Side-chain swaps in a nanobody against a Streptomyces FHA domain-containing protein

How does a binder grip a set of strands whose exposed side chains are largely aliphatic or aromatic? It has to cover them closely while leaving nearby polar groups with partners or access to water. That is the problem a nanobody faces on this FHA domain-containing protein from Streptomyces. Every structure and effect described here is a prediction, and none rests on a binding measurement.

The target sequence, which may be one domain of the protein: MPERAVGVETPYAGRASFHRCVYGPYLIAMNTTDDRRYTLTTKGFGASTNLVNGARVGANARLRVEPGTIVVLRGR

The starting nanobody: QLQLVESGGGLVQAGGSLRLSCTASGSTLFMGWFRQGPGKEREFVAYILVEVSITYYADSVKGRFTISRDNAKNTLYLQMNSLKSEDTAVYYCAAADRLGSSRLVWGKGTRVTVSS

Modelled complex:
């Protein structure tokens, strides 16, 4: 079974607005809002590659996840 | 432009089954299903990372719903079994374009109504 997803949630925003999940070497973050930004941190995940754009991402990076966007990272 | 066409929604009795489909017009990195019930926020249901066929499910649907994909047809499926009234919602297909866009593309949704 994959690891349970951990959403970045607040009581008033719920899990639907920002979803973060680690599964094997992949980290997936989705911002399903139309007007809110969220910050994704990679601490604990390690260095990775952004599969959407090919960019290298550091082991302790903070990434802005814009409204209506997804980030998919592959570790190593 | 990536486009998504959904189908398969309808009215079904509790305990019944439905299969939703979503066809993408191009290559995708990610495809998934979300839903929005009456008076509720949109919530995650299930997704697949297309390249590696890794799937993930919300706790509320595990064991009842199965996500799958036909790569040759660029079509995502959601098999929904043991439906409950709480599953009543508009179901949306979402996808991310493999060609460098991080923007989620959404289908227009398909309504599922589960009656008791």
């Amino acid at each position: 079974m994959p690891e349970r997803a951990v959403g970045v949630e607040t009581p008033y925003a719920g899990r639907a607005s920002f979803h973060r999940c680690v599964y094997g070497p992949y980290l997936i973050a989705m911002n399903t809002t139309d007007d809110r930004r969220y910050t994704l941190t990679t601490k604990g995940f390690g260095a990775s590659t952004n599969l959407v754009n090919g960019a290298r991402v550091g082991a302790n990076a903070r990434l802005r996840v814009e409204p209506g966007t997804i980030v998919v990272l592959r570790g190593r | 432009q990536l486009q998504l066409v959904e189908s398969g929604g309808g009215l079904v009795q509790a305990g019944g089954s439905l299969r939703l489909s979503c066809t993408a017009s191009g290559s995708t990195l990610f495809m998934g299903w979300f839903r929005q019930g009456p008076g509720k926020e949109r919530e995650f249901v299930a997704y697949i990372l297309v390249e590696v066929s890794i799937t993930y499910y919300a706790d509320s649907v595990k064991g009842r719903f199965t996500i799958s994909r036909d790569n040759a047809k660029n079509t995502l499926y959601l098999q929904m079994n043991s439906l409950k009234s709480e599953d009543t919602a508009v179901y949306y297909c979402a996808a991310a374009d493999r060609l460098g866009s991080s923007r989620l593309v959404w289908g227009k949704g398909t309504r599922v109504t589960v009656s008791s």

Residues are numbered sequentially along each chain, with no antibody numbering scheme. All swaps are in the nanobody, and each variant is built on and compared with the reference, the best design so far, initially the starting sequence.

What happens when A96I and L104N are made together? The pair is predicted to be harmless, with no real gain. I96 packs against target V52 and I70, where alanine only grazed I70. N104 trades leucine's backbone hydrogen bond with target G68 for a bond to the I70 backbone. The pose shifts, adding a salt bridge from binder E41 to target R36 but costing binder L29 and F30 some packing, so gains and losses may cancel.

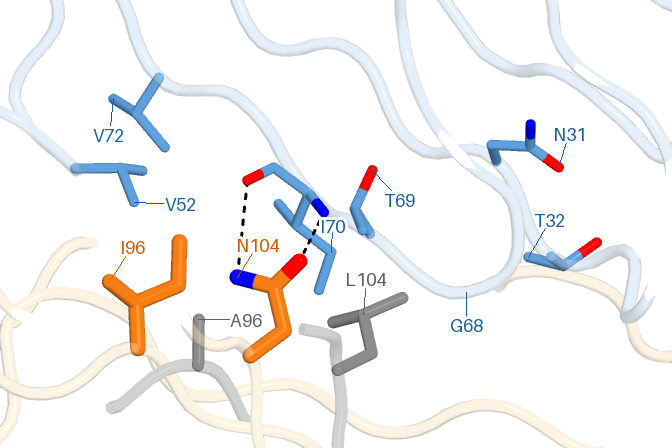
L104N and A96I, with old side chains in gray, new ones in orange and target residues, including V52, G68, T69 and I70, in blue. These views use one predicted model apiece and draw its polar contacts as dashes; only those that persist from model to model count as bonds in the text.

How does L49F fare? This swap is also predicted to be harmless. The ring keeps leucine's contacts with target Y26 and V72 and exchanges I28 for L51, which suggests that either hydrophobic side chain can serve this patch.

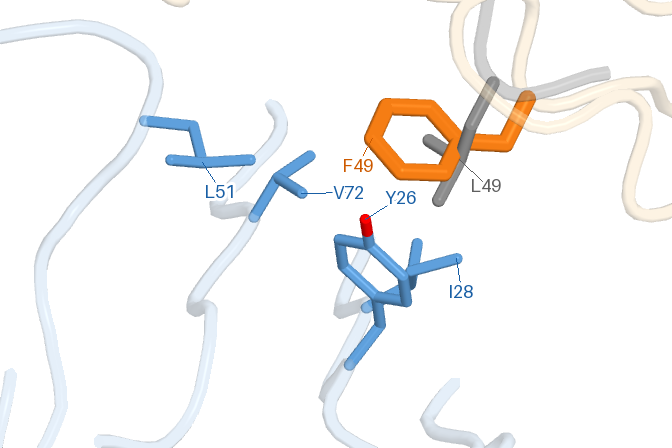
L49F beside target Y26, I28, L51 and V72.

What do two tryptophans, Y56W and G100W, do? Their predicted effect is neutral. Y56 lay against target A5, H19 and C21, and G100 skimmed target V52, but neither tryptophan finds a lasting partner. The tyrosine's contacts therefore look dispensable, although new packing by binder Y47 and S102 may compensate.

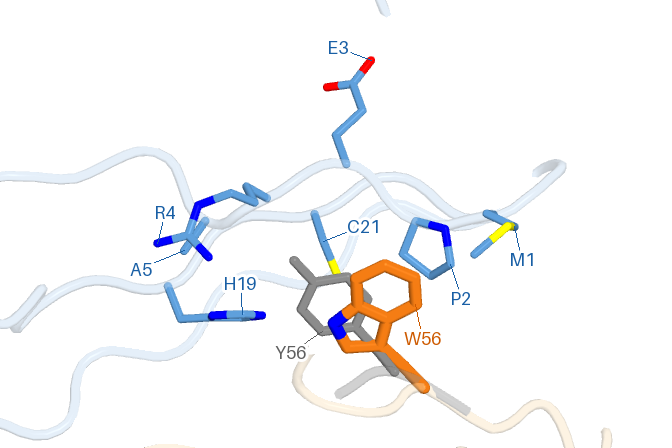
Y56W with target residues M1 to A5, H19 and C21.

What comes of pairing S102P with R103D? The combination is predicted to be harmless, and the reference stays. Proline preserves serine's backbone hydrogen bond with target I70 and adds packing against target V52 and T69. Position 103 only brushes target G68 and T69, whichever charge it carries.

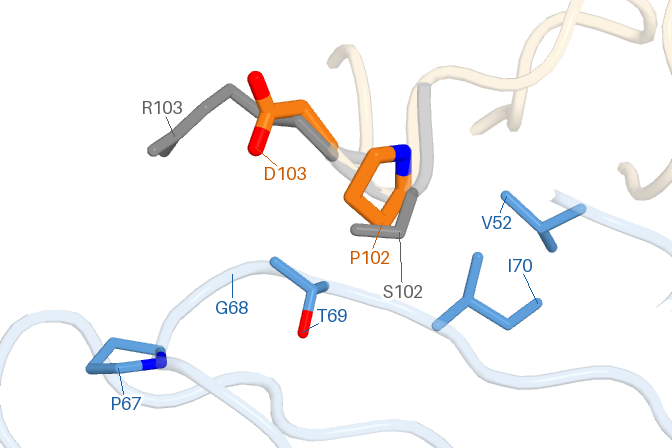
S102P and R103D near target V52 and the stretch from P67 to I70.

Does T55V change anything? Replacing the hydroxyl with a methyl is predicted to make little difference. Threonine hardly reaches target P2 and valine hardly reaches target Y23, as fits a position on the fringe of the interface.

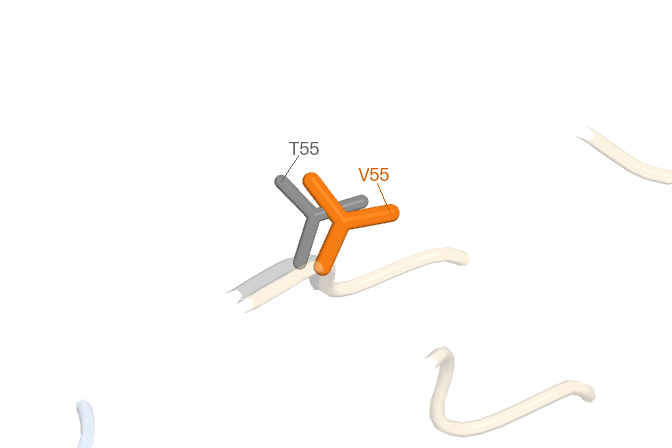
T55V, with no target residue near enough to be drawn.

How do I54F and Y56Q perform together? They are predicted to be helpful, and this variant becomes the reference. I54 rested on target Y23 and Y26, whereas F54 covers target C21, Y23 and I28. Q56 gives up the tyrosine's packing and only skims target H19 and C21. The new ring plausibly suits these largely nonpolar strand residues, but the credit belongs to the pair.

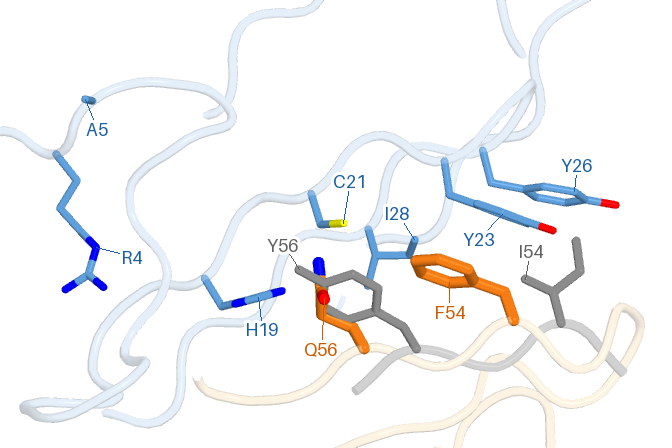
Y56Q and I54F with target residues including H19, C21, Y23, Y26 and I28.

What is the effect of L29S? It is predicted to be harmful. Leucine sits against target L51, V52 and V72, and with serine the complex cannot be modelled reliably. A small polar side chain probably leaves that aliphatic cluster poorly covered.

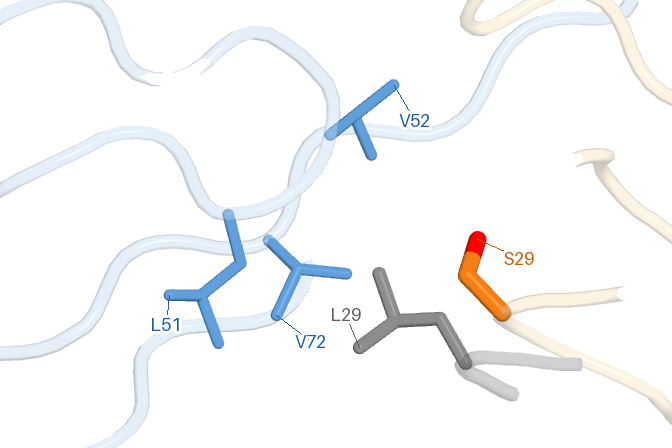
L29S facing target L51, V52 and V72.

Where do F30V, Y47F and R103P leave the design? The prediction is that they are harmful, and no dependable pose emerges. In the reference, F30 covers target M30 and I70, Y47 hydrogen-bonds to target H19, and R103 makes only glancing contact. Shrinking F30 is a plausible cause, but its effect cannot be separated from the other swaps.

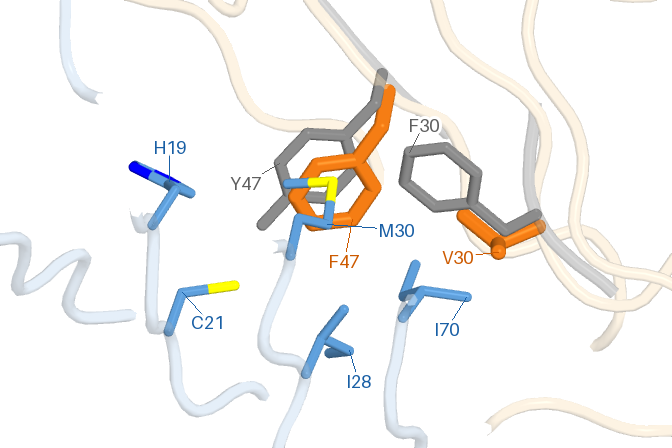
Y47F and F30V among target H19, C21, I28, M30 and I70.

What about V52I in the nanobody? The extra carbon is predicted to be harmless but brings no advantage. Valine and isoleucine both lean on target Y26, and the longer side chain finds no new partner.

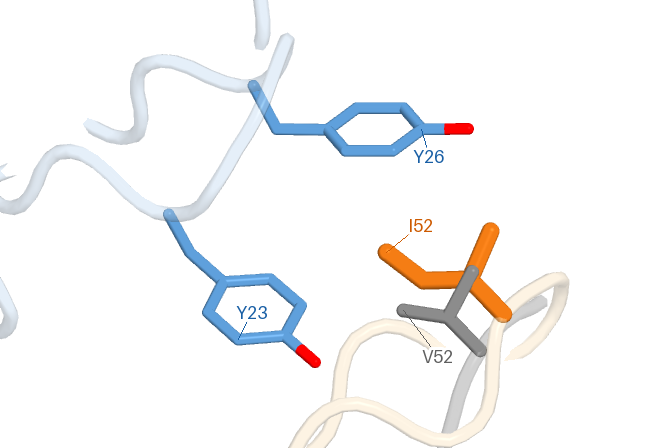
Binder V52I next to target Y23 and Y26.

How does the variant with F54L, R103F and L104G compare? This set is predicted to be harmful, and its placement on the target is uncertain. It removes the ring that covered target C21, Y23 and I28, along with the leucine side chain on target I70. Glycine could still make the backbone hydrogen bond to target G68, but its flexibility may loosen that segment. No single swap can be blamed.

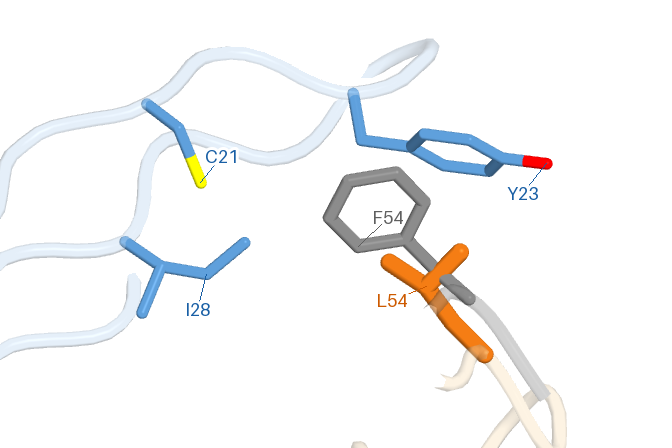
F54L alongside target C21, Y23 and I28.

What does S102P do by itself? It is predicted to be very helpful and joins I54F and Y56Q in the reference. Like the serine it replaces, proline packs against target T69 and makes a backbone hydrogen bond with target I70, so local contacts do not explain the gain. Elsewhere, binder E51 gains a hydrogen bond and packing with target Y26. Proline may hold its loop in a suitable shape. If so, the earlier neutral result could reflect either R103D or the different residues then at positions 54 and 56.

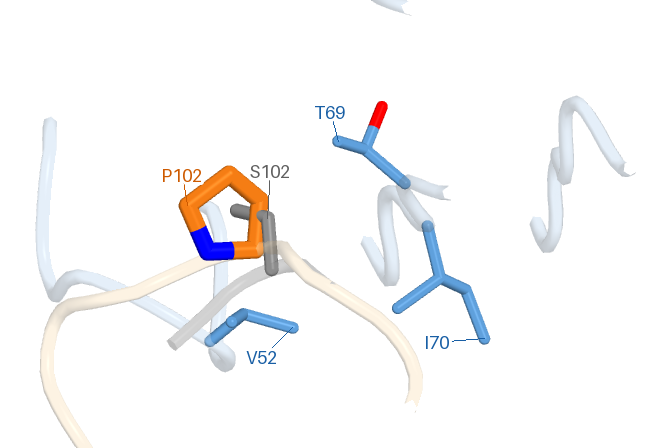
S102P with target V52, T69 and I70.

What follows from combining F54I with L104F? The two are predicted to be very harmful. I54 keeps target Y23 and picks up Y26 but lets go of C21 and I28, while binder E51 loses its hold on target Y26. F104 retains the backbone bond to target G68 and extends its packing from I70 to M30, G68 and T69. The lost contacts point toward position 54, though this variant does not isolate it.

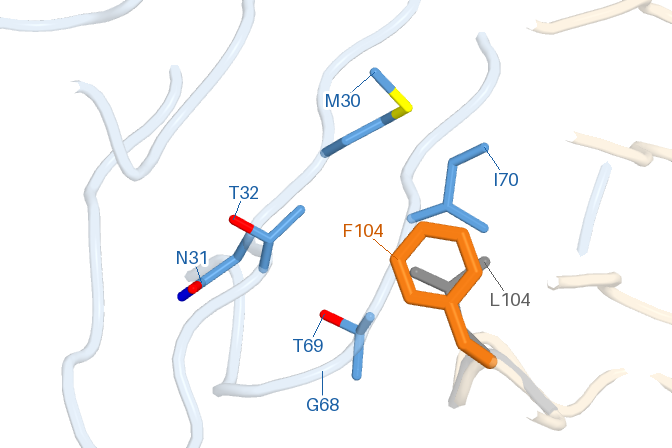
L104F with target M30 to T32 and G68 to I70.

And if L104F comes with Y47F and A96V? This combination is predicted to be helpful, and all three swaps enter the reference. F104 again spreads over target M30, G68, T69 and I70, and V96 presses on I70, which alanine scarcely reached. F47 gives up tyrosine's contact with target H19, hydrogen bond included, and lies against target C21, I28 and M30. Fuller nonpolar coverage seems to outweigh losing both that bond and the one from binder E51 to target Y26, though each swap's share is unknown.

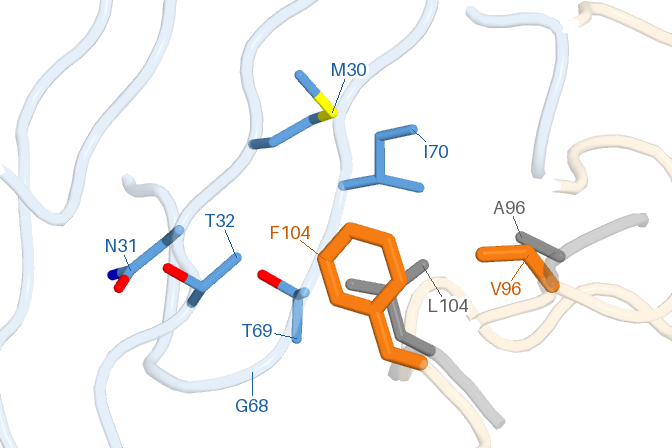
L104F and A96V with target residues including M30, G68, T69 and I70.

How does the design respond to F54R? Arginine here is predicted to be very harmful. Both side chains pack against target Y23, and binder E41 loses its packing on target R15, changes that hardly account for so large a drop. A flexible, charged group may be costly to shield from water where a neutral ring sits comfortably.

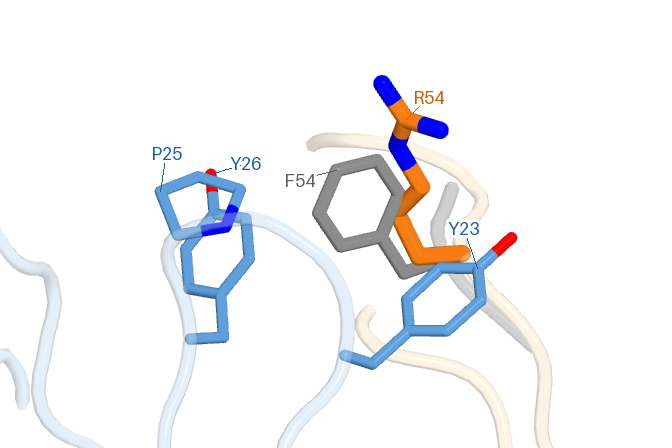
F54R near target Y23, P25 and Y26.

What results from F30K, V52Y and T55V? Together they are predicted to be very harmful, leaving no trustworthy model of the complex. Lysine puts a charge where F30 covered target M30 and I70, and tyrosine adds bulk where binder V52 met target Y26. Since T55V alone was neutral in an earlier reference, the other two are the likelier causes.

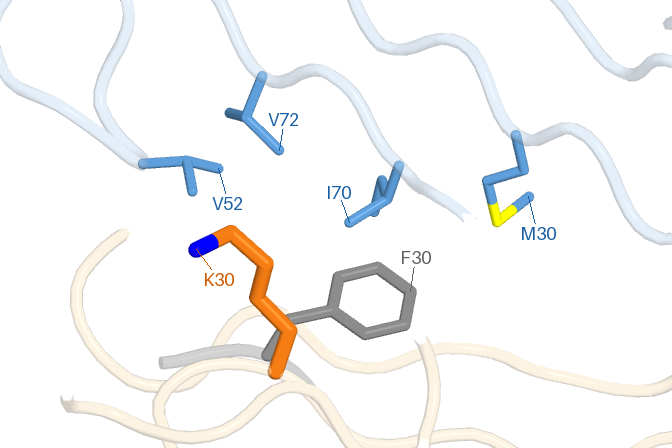
F30K with target M30, V52, I70 and V72.

How do F30I and F54Y work as a pair? They are predicted to be harmful. I30 keeps target I70 but loses M30, while Y54 stays on target Y23 and adds I28. Among other shifts, binder W106 comes away from target T32. Thinner coverage around target M30 may be responsible, although the tyrosine hydroxyl could also contribute.

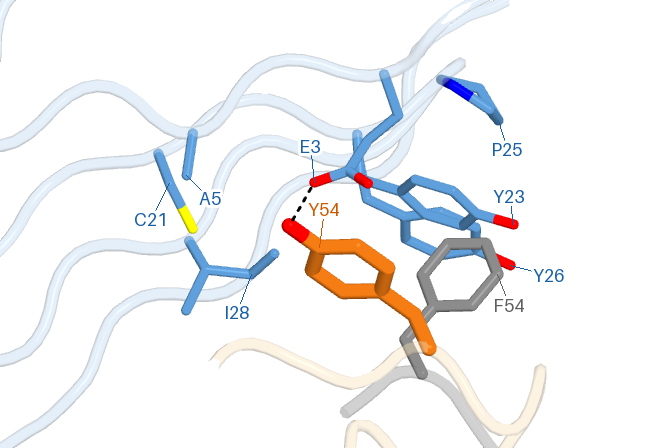
F54Y with target residues including C21, Y23, Y26 and I28.

The best design overall carries Y47F, I54F, Y56Q, A96V, S102P and L104F. It is predicted to be far better than the starting nanobody, and its interface is modelled with moderate confidence.

Its sequence: QLQLVESGGGLVQAGGSLRLSCTASGSTLFMGWFRQGPGKEREFVAFILVEVSFTQYADSVKGRFTISRDNAKNTLYLQMNSLKSEDTAVYYCAAVDRLGSPRFVWGKGTRVTVSS

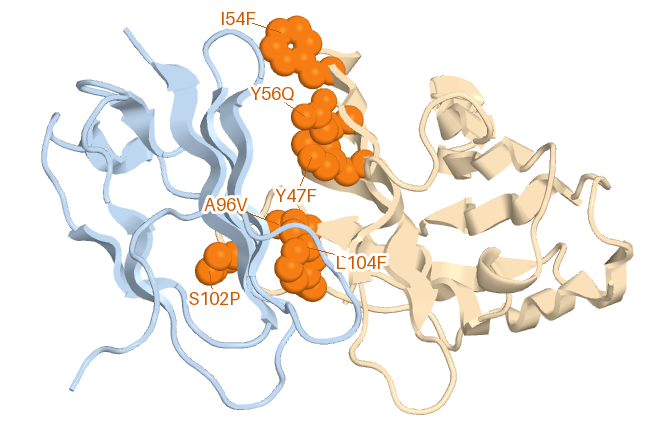
The whole final complex, with the target in pale blue, the nanobody in pale orange and side chains that differ from the start as orange spheres.

For this target, the predictions favor broad hydrophobic coverage of the strands, supported by backbone hydrogen bonds. Binder L29 supplies an aliphatic side chain for target L51 and V52. Binder F30, F47, V96 and F104 together cover target C21, I28, M30 and I70, and phenylalanine is the preferred residue at binder position 54, against target Y23. Binder positions 102 and 104 bond through the backbone to target I70 and G68, with proline favored at 102 in a design that has F54, Q56 and R103. Conservative or similarly hydrophobic swaps are tolerated at binder positions 49, 52 and 55.

The predictions argue most directly against a small polar residue at binder position 29 and arginine at 54. Replacing F30, replacing F54 with other uncharged residues, or cutting position 104 down to glycine also looks unfavorable, though that evidence comes only from combined swaps.